The target is a ferritin/DPS domain-containing protein from Spirochaetaceae.

Target sequence: MMAQTQFDKAATEAVGRSLSTLLADLHIYYGHLHALHWNIEGPQFFTVHKELQTMYEGVAEFIDDTAERILMLGNRPATTLKEYLETTSLEELPSRKYTAEETAQIVLKDLAHFIGLVRGLIETAGEHNDEVTADFGVGMLQEFEKQNWFWSAFAN

Starting binder sequence: MSPVQRRKYREYLPFFLAYFRAQLAAIGASNSARARRRAFRVRMKAYAILQQQIAADGLGPLNSPFARRLYRAVRALHRRVRRRLQ

Predicted complex (target, then binder):
Amino acid sequence: MMAQTQFDKAATEAVGRSLSTLLADLHIYYGHLHALHWNIEGPQFFTVHKELQTMYEGVAEFIDDTAERILMLGNRPATTLKEYLETTSLEELPSRKYTAEETAQIVLKDLAHFIGLVRGLIETAGEHNDEVTADFGVGMLQEFEKQNWFWSAFAN
Amino acid sequence: MSPVQRRKYREYLPFFLAYFRAQLAAIGASNSARARRRAFRVRMKAYAILQQQIAADGLGPLNSPFARRLYRAVRALHRRVRRRLQ
Repeated sequence: MMAQTQFDKAATEAVGRSLSTLLADLHIYYGHLHALHWNIEGPQFFTVHKELQTMYEGVAEFIDDTAERILMLGNRPATTLKEYLETTSLEELPSRKYTAEETAQIVLKDLAHFIGLVRGLIETAGEHNDEVTADFGVGMLQEFEKQNWFWSAFAN
Repeated sequence: MSPVQRRKYREYLPFFLAYFRAQLAAIGASNSARARRRAFRVRMKAYAILQQQIAADGLGPLNSPFARRLYRAVRALHRRVRRRLQ
């Protein structure tokens, strides 16, 4: 019989809840980036279209990483779109065209949401000595903050 | 650290050094968004392997001071190898 090598129940529940919210929100954000990528119109089309693709490819990787982190904590990640829609705090985007200005404002709003969410994840993980989840959160935070800088510059 | 923990620390780190050298070399010297993401995922995979090994070796909770020392050492190795390739 192995010695106890898992996190305590409080850590598993608190960090796991934060990761589950993140997983759901990332799925909806993935949808935002696709909606914007497909429906961007205007003189900045080529630049915005390509940047959005780079971003949603990164989100797909974050989704996988988040779900696997939930599994490593001993939890079961949600796997249905219904669960994600029920959990997420984000609203889906309407199926319509978007300008570069609208795209920037939507992306900046989403990035602000994730920066706050991930800062909370880092704090919760640190409170439970979950060094790996904290490092995961810092890596995500760095990427979101860099994107926030870029899109802020673009929008000005 | 206990004597067992010290022996395993010495055993684990050369493995992760070799692992990072191989995995990060495949990414190369680029600092593109995609390359940074791939390098980040290499580190996350290393943590998963380490946690499995700590558990298999019965070396205490995955958030113990010993485990945390290992995560920090693995992160430092990742950064060192990454820098040398850039």

The effects on binding described here were all computed from predicted structures, as were the structures themselves; none was measured.

The first round combined two mutations in the binder: asparagine in place of Arg41, on its second helix, and arginine in place of Tyr71, on its third. In the starting model, Arg41 lay against the target's Glu61 and Asp65 and formed salt bridges with Asp64 and Asp65, while Tyr71 rested on the target's Val132. The pair was predicted to be strongly deleterious, so the starting design remained the parent sequence. Neither new side chain settled into a reliable position. Asparagine carries no charge to offer the acidic cluster, which may account for part of the loss, but the two effects cannot be separated.

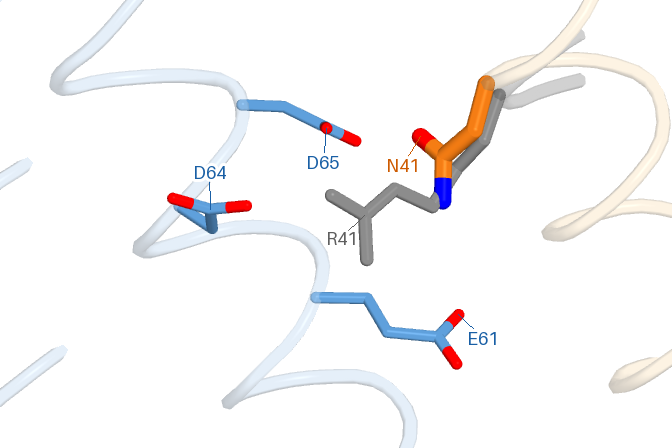
Asparagine in place of the binder's Arg41 near Glu61, Asp64 and Asp65 of the target, with the old side chain in gray, the new one in orange, the target's residues in blue, and the variant laid onto the earlier design's pose. The close-ups each come from a single predicted structure, whose polar contacts are dashed; the description keeps to bonds found in a majority of the models.

The second round made a single mutation, tyrosine in place of Arg37. This helix 2 residue lay along the target's Gly58 and Glu61 and formed a salt bridge with Glu61. The variant was inferior to its parent by the score, and the parent sequence was kept. The tyrosine had no dependable placement in the model. A likely reason is charge: tyrosine is large enough to cover surface, but it cannot replace a positive group facing an acidic one.

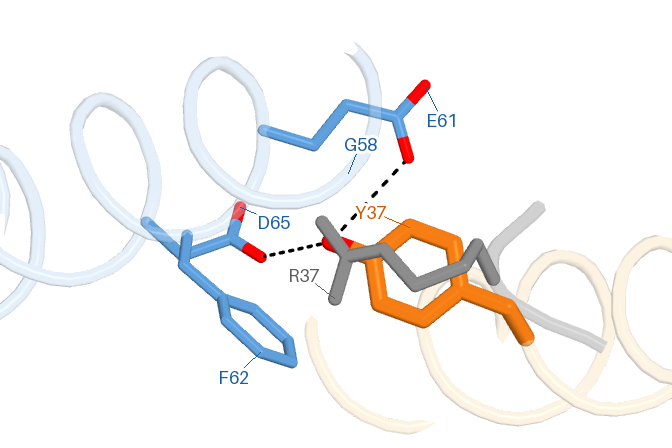
Tyrosine in place of the binder's Arg37, shown with Gly58, Glu61, Phe62 and Asp65 of the target.

Three mutations came together in the third round: aspartate in place of Asn31, glutamine in place of Ala55, and proline in place of Leu62. Asn31, in a loop, had no lasting contact with the target. Ala55, on helix 2, touched the target's Thr5, and Leu62, in the loop before helix 3, touched its Phe7. The triple variant outperformed its parent in silico and became the new parent sequence. Gln55 now hydrogen-bonded to the backbone of the target's Gln4, and Pro62 contacted Gln6 as well as Phe7. The unchanged Gln51 also gained a hydrogen bond to the backbone of Met72. The longer, polar glutamine probably helped, since alanine's side chain cannot hydrogen-bond, but the round does not show how much each mutation contributed.

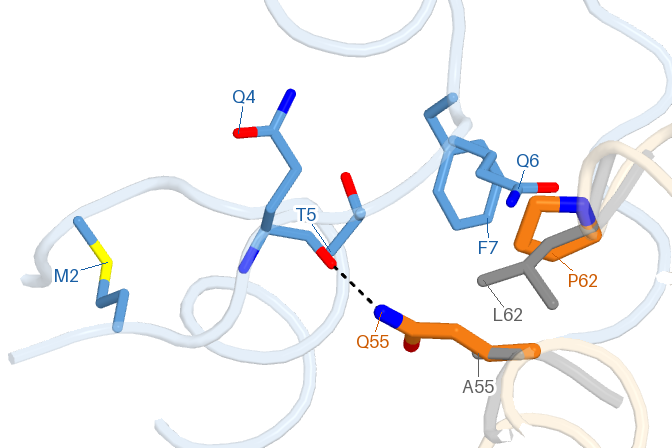
Proline in place of Leu62 and glutamine in place of Ala55 on the binder, beside Met2, Gln4, Thr5, Gln6 and Phe7 of the target.

Next came glutamine in place of Met44, a helix 2 residue whose side chain sat against the target's Phe136. The mutation was predicted to be deleterious, and the parent sequence did not change. Gln44 still touched Phe136 and even gained a hydrogen bond to Asp135. Elsewhere, Gln55 picked up contact with Thr5 and Tyr71 lost its contact with Glu131. The new hydrogen bond evidently did not make up for the change, perhaps because a polar side chain is a poorer partner than methionine for an aromatic ring.

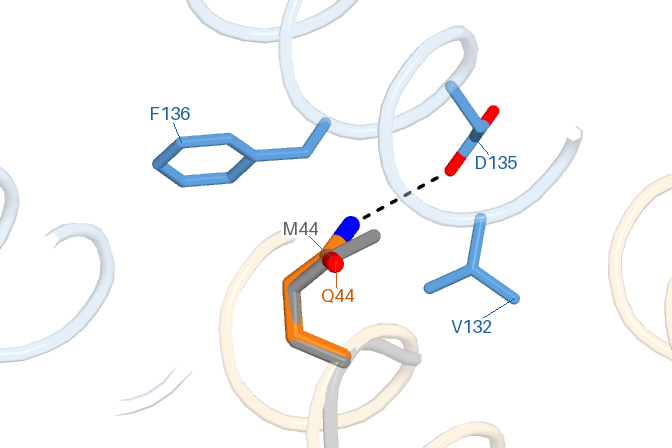
Glutamine in place of the binder's Met44, with Val132, Asp135 and Phe136 of the target.

The fifth round put leucine at two helix 2 positions, in place of Ala48 and of Gln51. Ala48 was a small contact against the target's Met72. Gln51 touched Met72 too, and hydrogen-bonded both to Arg69 and to the backbone of Met72. By the score the double variant was far inferior, and the parent sequence stood. Neither leucine found a trustworthy position. Leucine cannot form the hydrogen bonds that Gln51 had made, which is a plausible cause, though the bulkier residue at position 48 may have contributed as well.

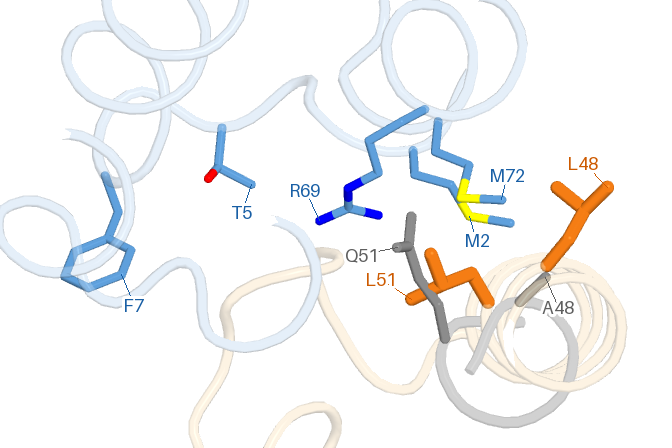
Leucine in place of both Gln51 and Ala48 on the binder, near Met2, Thr5, Phe7, Arg69 and Met72 of the target.

In the sixth round, tyrosine replaced Asn63 and tryptophan replaced Arg68. Asn63, in the loop, touched the target's Phe7 and Asn129 and hydrogen-bonded to the backbone of His128. Arg68, at the third helix, hydrogen-bonded to Asn129, lay against Asn129 and Glu131, and formed a salt bridge with Glu131. This pair underperformed badly in silico and was not carried forward. The model gave no reliable placement for either aromatic ring. Tryptophan has no charge with which to answer Glu131, so the lost salt bridge probably mattered, but the share due to Tyr63 is unknown.

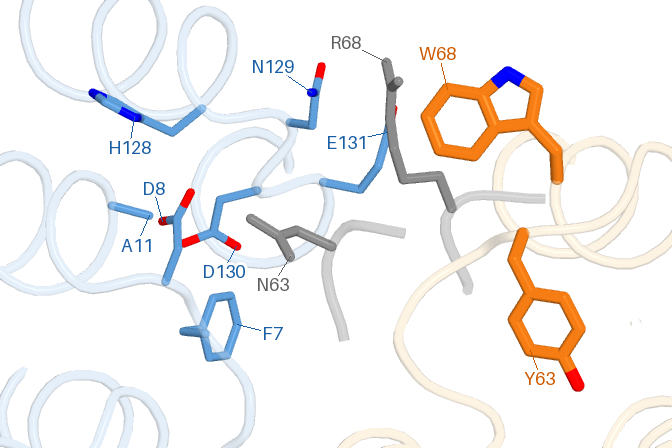
Tyrosine in place of Asn63 and tryptophan in place of Arg68 on the binder, laid onto the earlier design's pose, around Phe7, Asp8, Ala11, His128, Asn129, Asp130 and Glu131 of the target.

Position 51 came up again in the seventh round, this time with glutamate in place of Gln51 as the only mutation. The glutamine still had its hydrogen bonds to Arg69 and to the backbone of Met72. The change was predicted to be beneficial, and the variant became the parent sequence. Glu51 formed a salt bridge with Arg69, while the contacts with Met72 disappeared. The simplest inference is that a negative charge suits the positively charged Arg69 better than a neutral amide does.

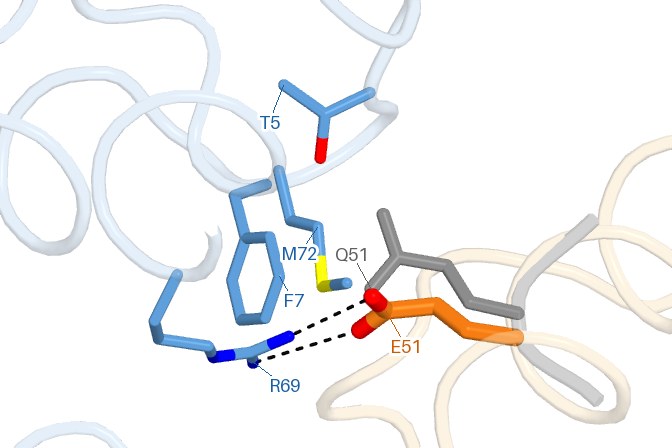
Glutamate in place of the binder's Gln51, with Thr5, Phe7, Arg69 and Met72 of the target.

The eighth round joined three conservative-looking mutations: aspartate in place of Glu51, aspartate in place of Asn63, and lysine in place of Arg72. Glu51 held its salt bridge with Arg69. Asn63 touched Phe7 and Asn129 and hydrogen-bonded to Asp8 and to the backbone of His128. Arg72, on helix 3, packed against Glu131 and formed a salt bridge with it. The combination was far inferior to the parent by the score, so the parent sequence held. None of the three new side chains was placed with confidence. One possible contributor is Asp63, which would bring a negative charge close to the target's Asp8, but no single mutation can be blamed.

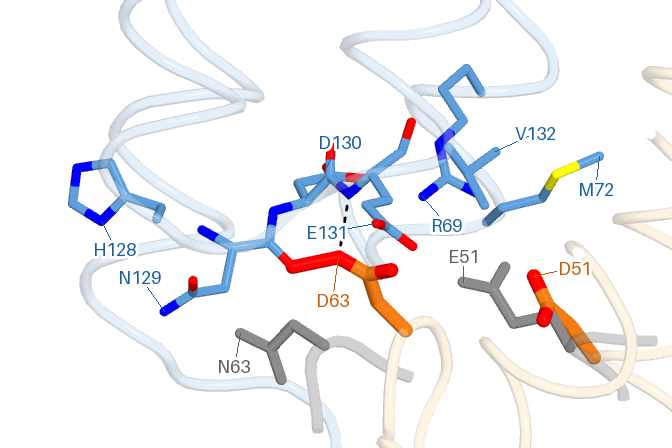
Aspartate in place of both Asn63 and Glu51 on the binder, near Arg69, Met72, His128, Asn129, Asp130, Glu131 and Val132 of the target.

The ninth round tested asparagine in place of Arg43 by itself. Arg43, on helix 2, had one notable contact, a salt bridge with the target's Asp135. Its replacement was predicted to be strongly deleterious, and the parent sequence was retained. Asn43 had no well-defined position. Asparagine is shorter and uncharged, so it cannot restore the lost ion pair.

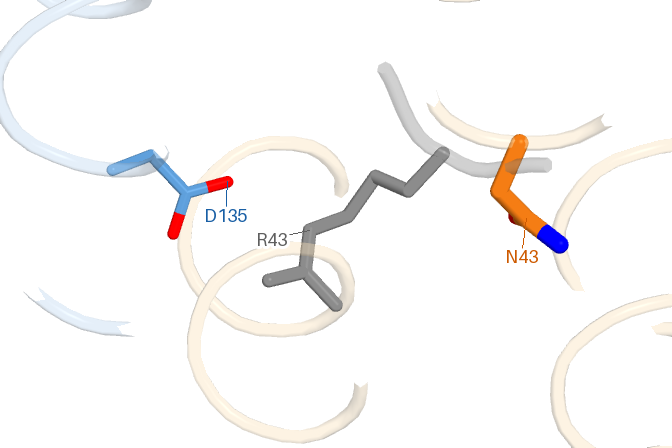
Asparagine in place of the binder's Arg43, laid onto the earlier design's pose, beside Asp135 of the target.

Three mutations made up the tenth round: asparagine in place of Phe40, leucine in place of Tyr71, and glutamate in place of Arg84. Phe40, on helix 2, packed against the target's Phe136 and Gly139. Tyr71 contacted Glu131 and Val132, and Arg84, farther along helix 3, had no lasting contact. The variant was superior to its parent by the score and replaced it. Asn40 kept only a faint contact with Gly139, and Leu71 stayed on Val132. Meanwhile the unchanged Arg37 reached Phe62 and added a salt bridge with Glu143, as Arg36 gave up its own salt bridge with Glu143 and its contact with Lys146. Arg72 also lost its packing on Glu131. The extra ion pair at Arg37 may explain some of the gain, but the three mutations were never separated.

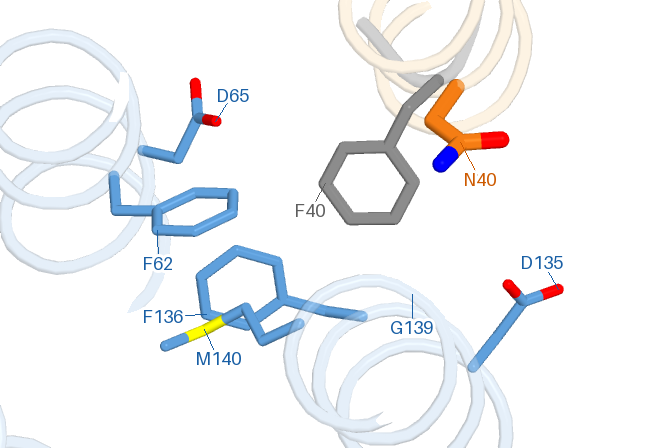
Asparagine in place of the binder's Phe40, with Phe62, Asp65, Asp135, Phe136, Gly139 and Met140 of the target.

The eleventh round brought glutamine in place of Arg43, alanine in place of Gly60, and lysine in place of Arg68. Arg43 still paired with Asp135, Gly60 in the loop made only slight contact with Gln6, and Arg68 lay against Asn129 and Glu131 with a salt bridge to Glu131. In silico the triple variant underperformed by a wide margin, leaving the parent sequence in place. None of the new residues had a dependable pose. Glutamine, like the asparagine tried earlier at position 43, lacks the positive charge to pair with Asp135, and that alone could account for much of the loss.

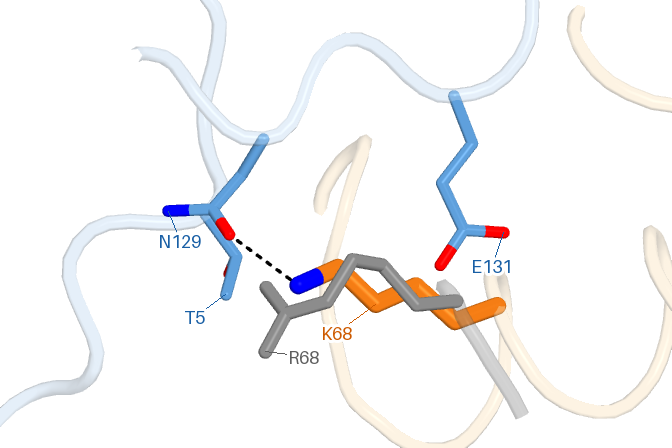
Lysine in place of the binder's Arg68, near Thr5, Asn129 and Glu131 of the target.

The twelfth round combined arginine in place of Ala26, tyrosine in place of Glu51, and arginine in place of Gln55. Ala26, on helix 1, had no lasting contact. Glu51 touched Phe7 and held its salt bridge with Arg69, although it also sat near the like-charged Asp130. Gln55 contacted Gln6 and hydrogen-bonded to its backbone. The set was predicted to be strongly deleterious, and the parent sequence stayed. The model could not place any of the three with assurance. Tyrosine cannot supply the negative charge that paired with Arg69, a probable part of the problem.

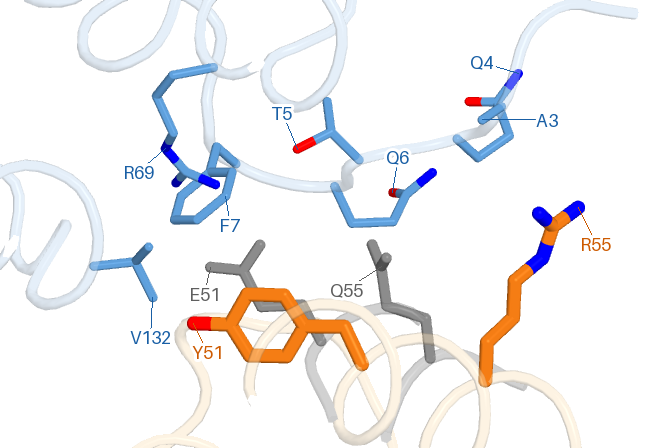
Tyrosine in place of Glu51 and arginine in place of Gln55 on the binder, around Ala3, Gln4, Thr5, Gln6, Phe7, Arg69 and Val132 of the target.

The thirteenth round isolated position 51 once more, with arginine in place of Glu51, whose contacts were those just described. The variant was far inferior by the score, and the parent sequence was unchanged. Arg51 had no settled placement. The mutation reverses the charge, setting a positive group near the target's own Arg69, where repulsion is the likely result.

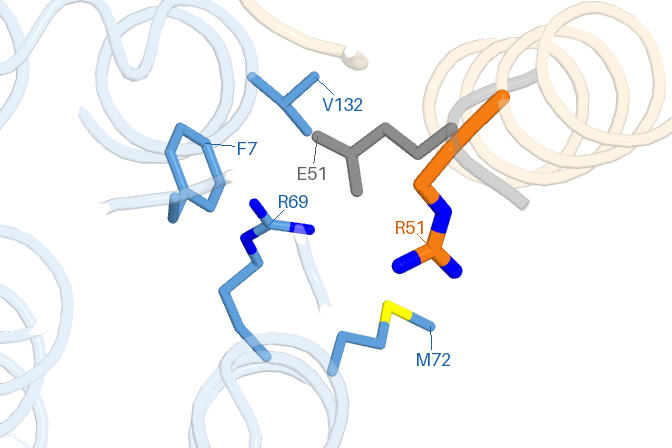
Arginine in place of the binder's Glu51, with Phe7, Arg69, Met72 and Val132 of the target.

In the fourteenth round, proline replaced Ala18 and methionine replaced Arg36. Ala18, on helix 1, had no lasting contact, while Arg36, on helix 2, sat close to the target's like-charged Lys146. The double variant outperformed its parent in silico and became the parent sequence. Neither new residue made a steady contact, and Glu51 lost its touch on Phe7. Relief of the repulsion at Lys146 is a reasonable inference, but the contacts say nothing about what Pro18 contributed.

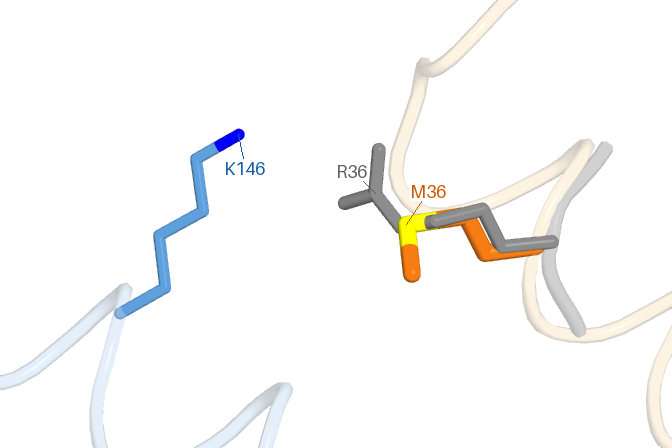
Methionine in place of the binder's Arg36, beside Lys146 of the target.

The fifteenth round paired asparagine in place of Ala48 with arginine in place of Leu71. Ala48 rested on Met72, and Leu71 on Val132. The pair was predicted to be strongly deleterious, so the parent sequence was kept. Yet Asn48 had gained a hydrogen bond to Arg69, and Arg71 a salt bridge with Glu131. Against these, Tyr47 lost its hydrogen bond to Asp135, Met44 exchanged contact with Asp135 for contact with Arg69, and Arg37 lost its packing on Glu143. These losses may have outweighed the gains, but the contacts do not fully explain so large a drop.

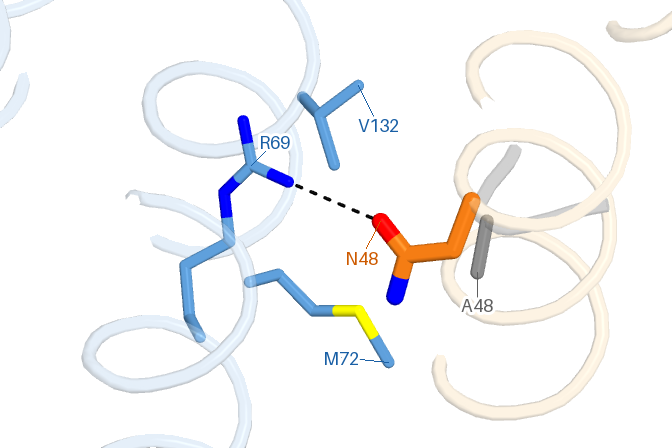
Asparagine in place of the binder's Ala48, near Arg69, Met72 and Val132 of the target.

The best design overall was therefore the one from the fourteenth round, predicted to be far superior to the starting binder. It carries Pro18, Asp31, Met36, Asn40, Glu51, Gln55, Pro62, Leu71 and Glu84.

Final binder sequence: MSPVQRRKYREYLPFFLPYFRAQLAAIGASDSARAMRRANRVRMKAYAILEQQIQADGLGPPNSPFARRLLRAVRALHRRVRRELQ

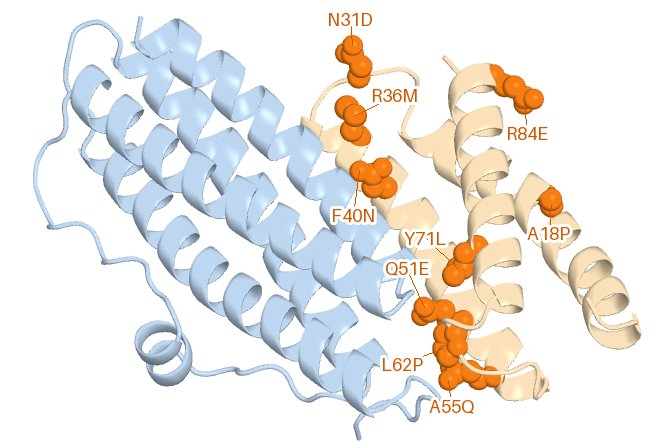
The whole final complex, with the target in pale blue, the binder in pale orange, and the side chains that differ from the starting design shown as orange spheres.

Taken together, the predictions favor a binder whose charges mirror those of the target. The target's acidic residues call for arginines on helix 2: Arg37 for Glu61 and Glu143, Arg41 for Asp64 and Asp65, and Arg43 for Asp135. Single mutations support keeping Arg37 and, more strongly, Arg43; the case for Arg41 rests on a paired change. On helix 3, Arg68 and Arg72 face Glu131. Lysine at either position appeared only in poor combinations, so its own effect is unknown.

Position 51 needs the opposite charge. Glutamate opposite Arg69 was favored over glutamine, and arginine there was strongly disfavored, each in a single mutation. Leucine, aspartate and tyrosine also fared badly, but always in company.

Between the charged contacts, the predictions favor a nonpolar Met44 against Phe136, and they are consistent with a small Ala48 beside Met72 and a nonpolar Leu71 on Val132. Arginine at position 71 appeared twice, both times in losing pairs. Near the target's Thr5, Gln6 and Phe7, Gln55 and Pro62 belonged to a favorable set, while Asn63 is best left alone until its replacements are tested singly. What to avoid is clearest where charge is concerned: neutral residues in place of Arg37 or Arg43, and a positive charge beside Arg69. Removing the one near Lys146 also looks sensible, though that change was tested only alongside another.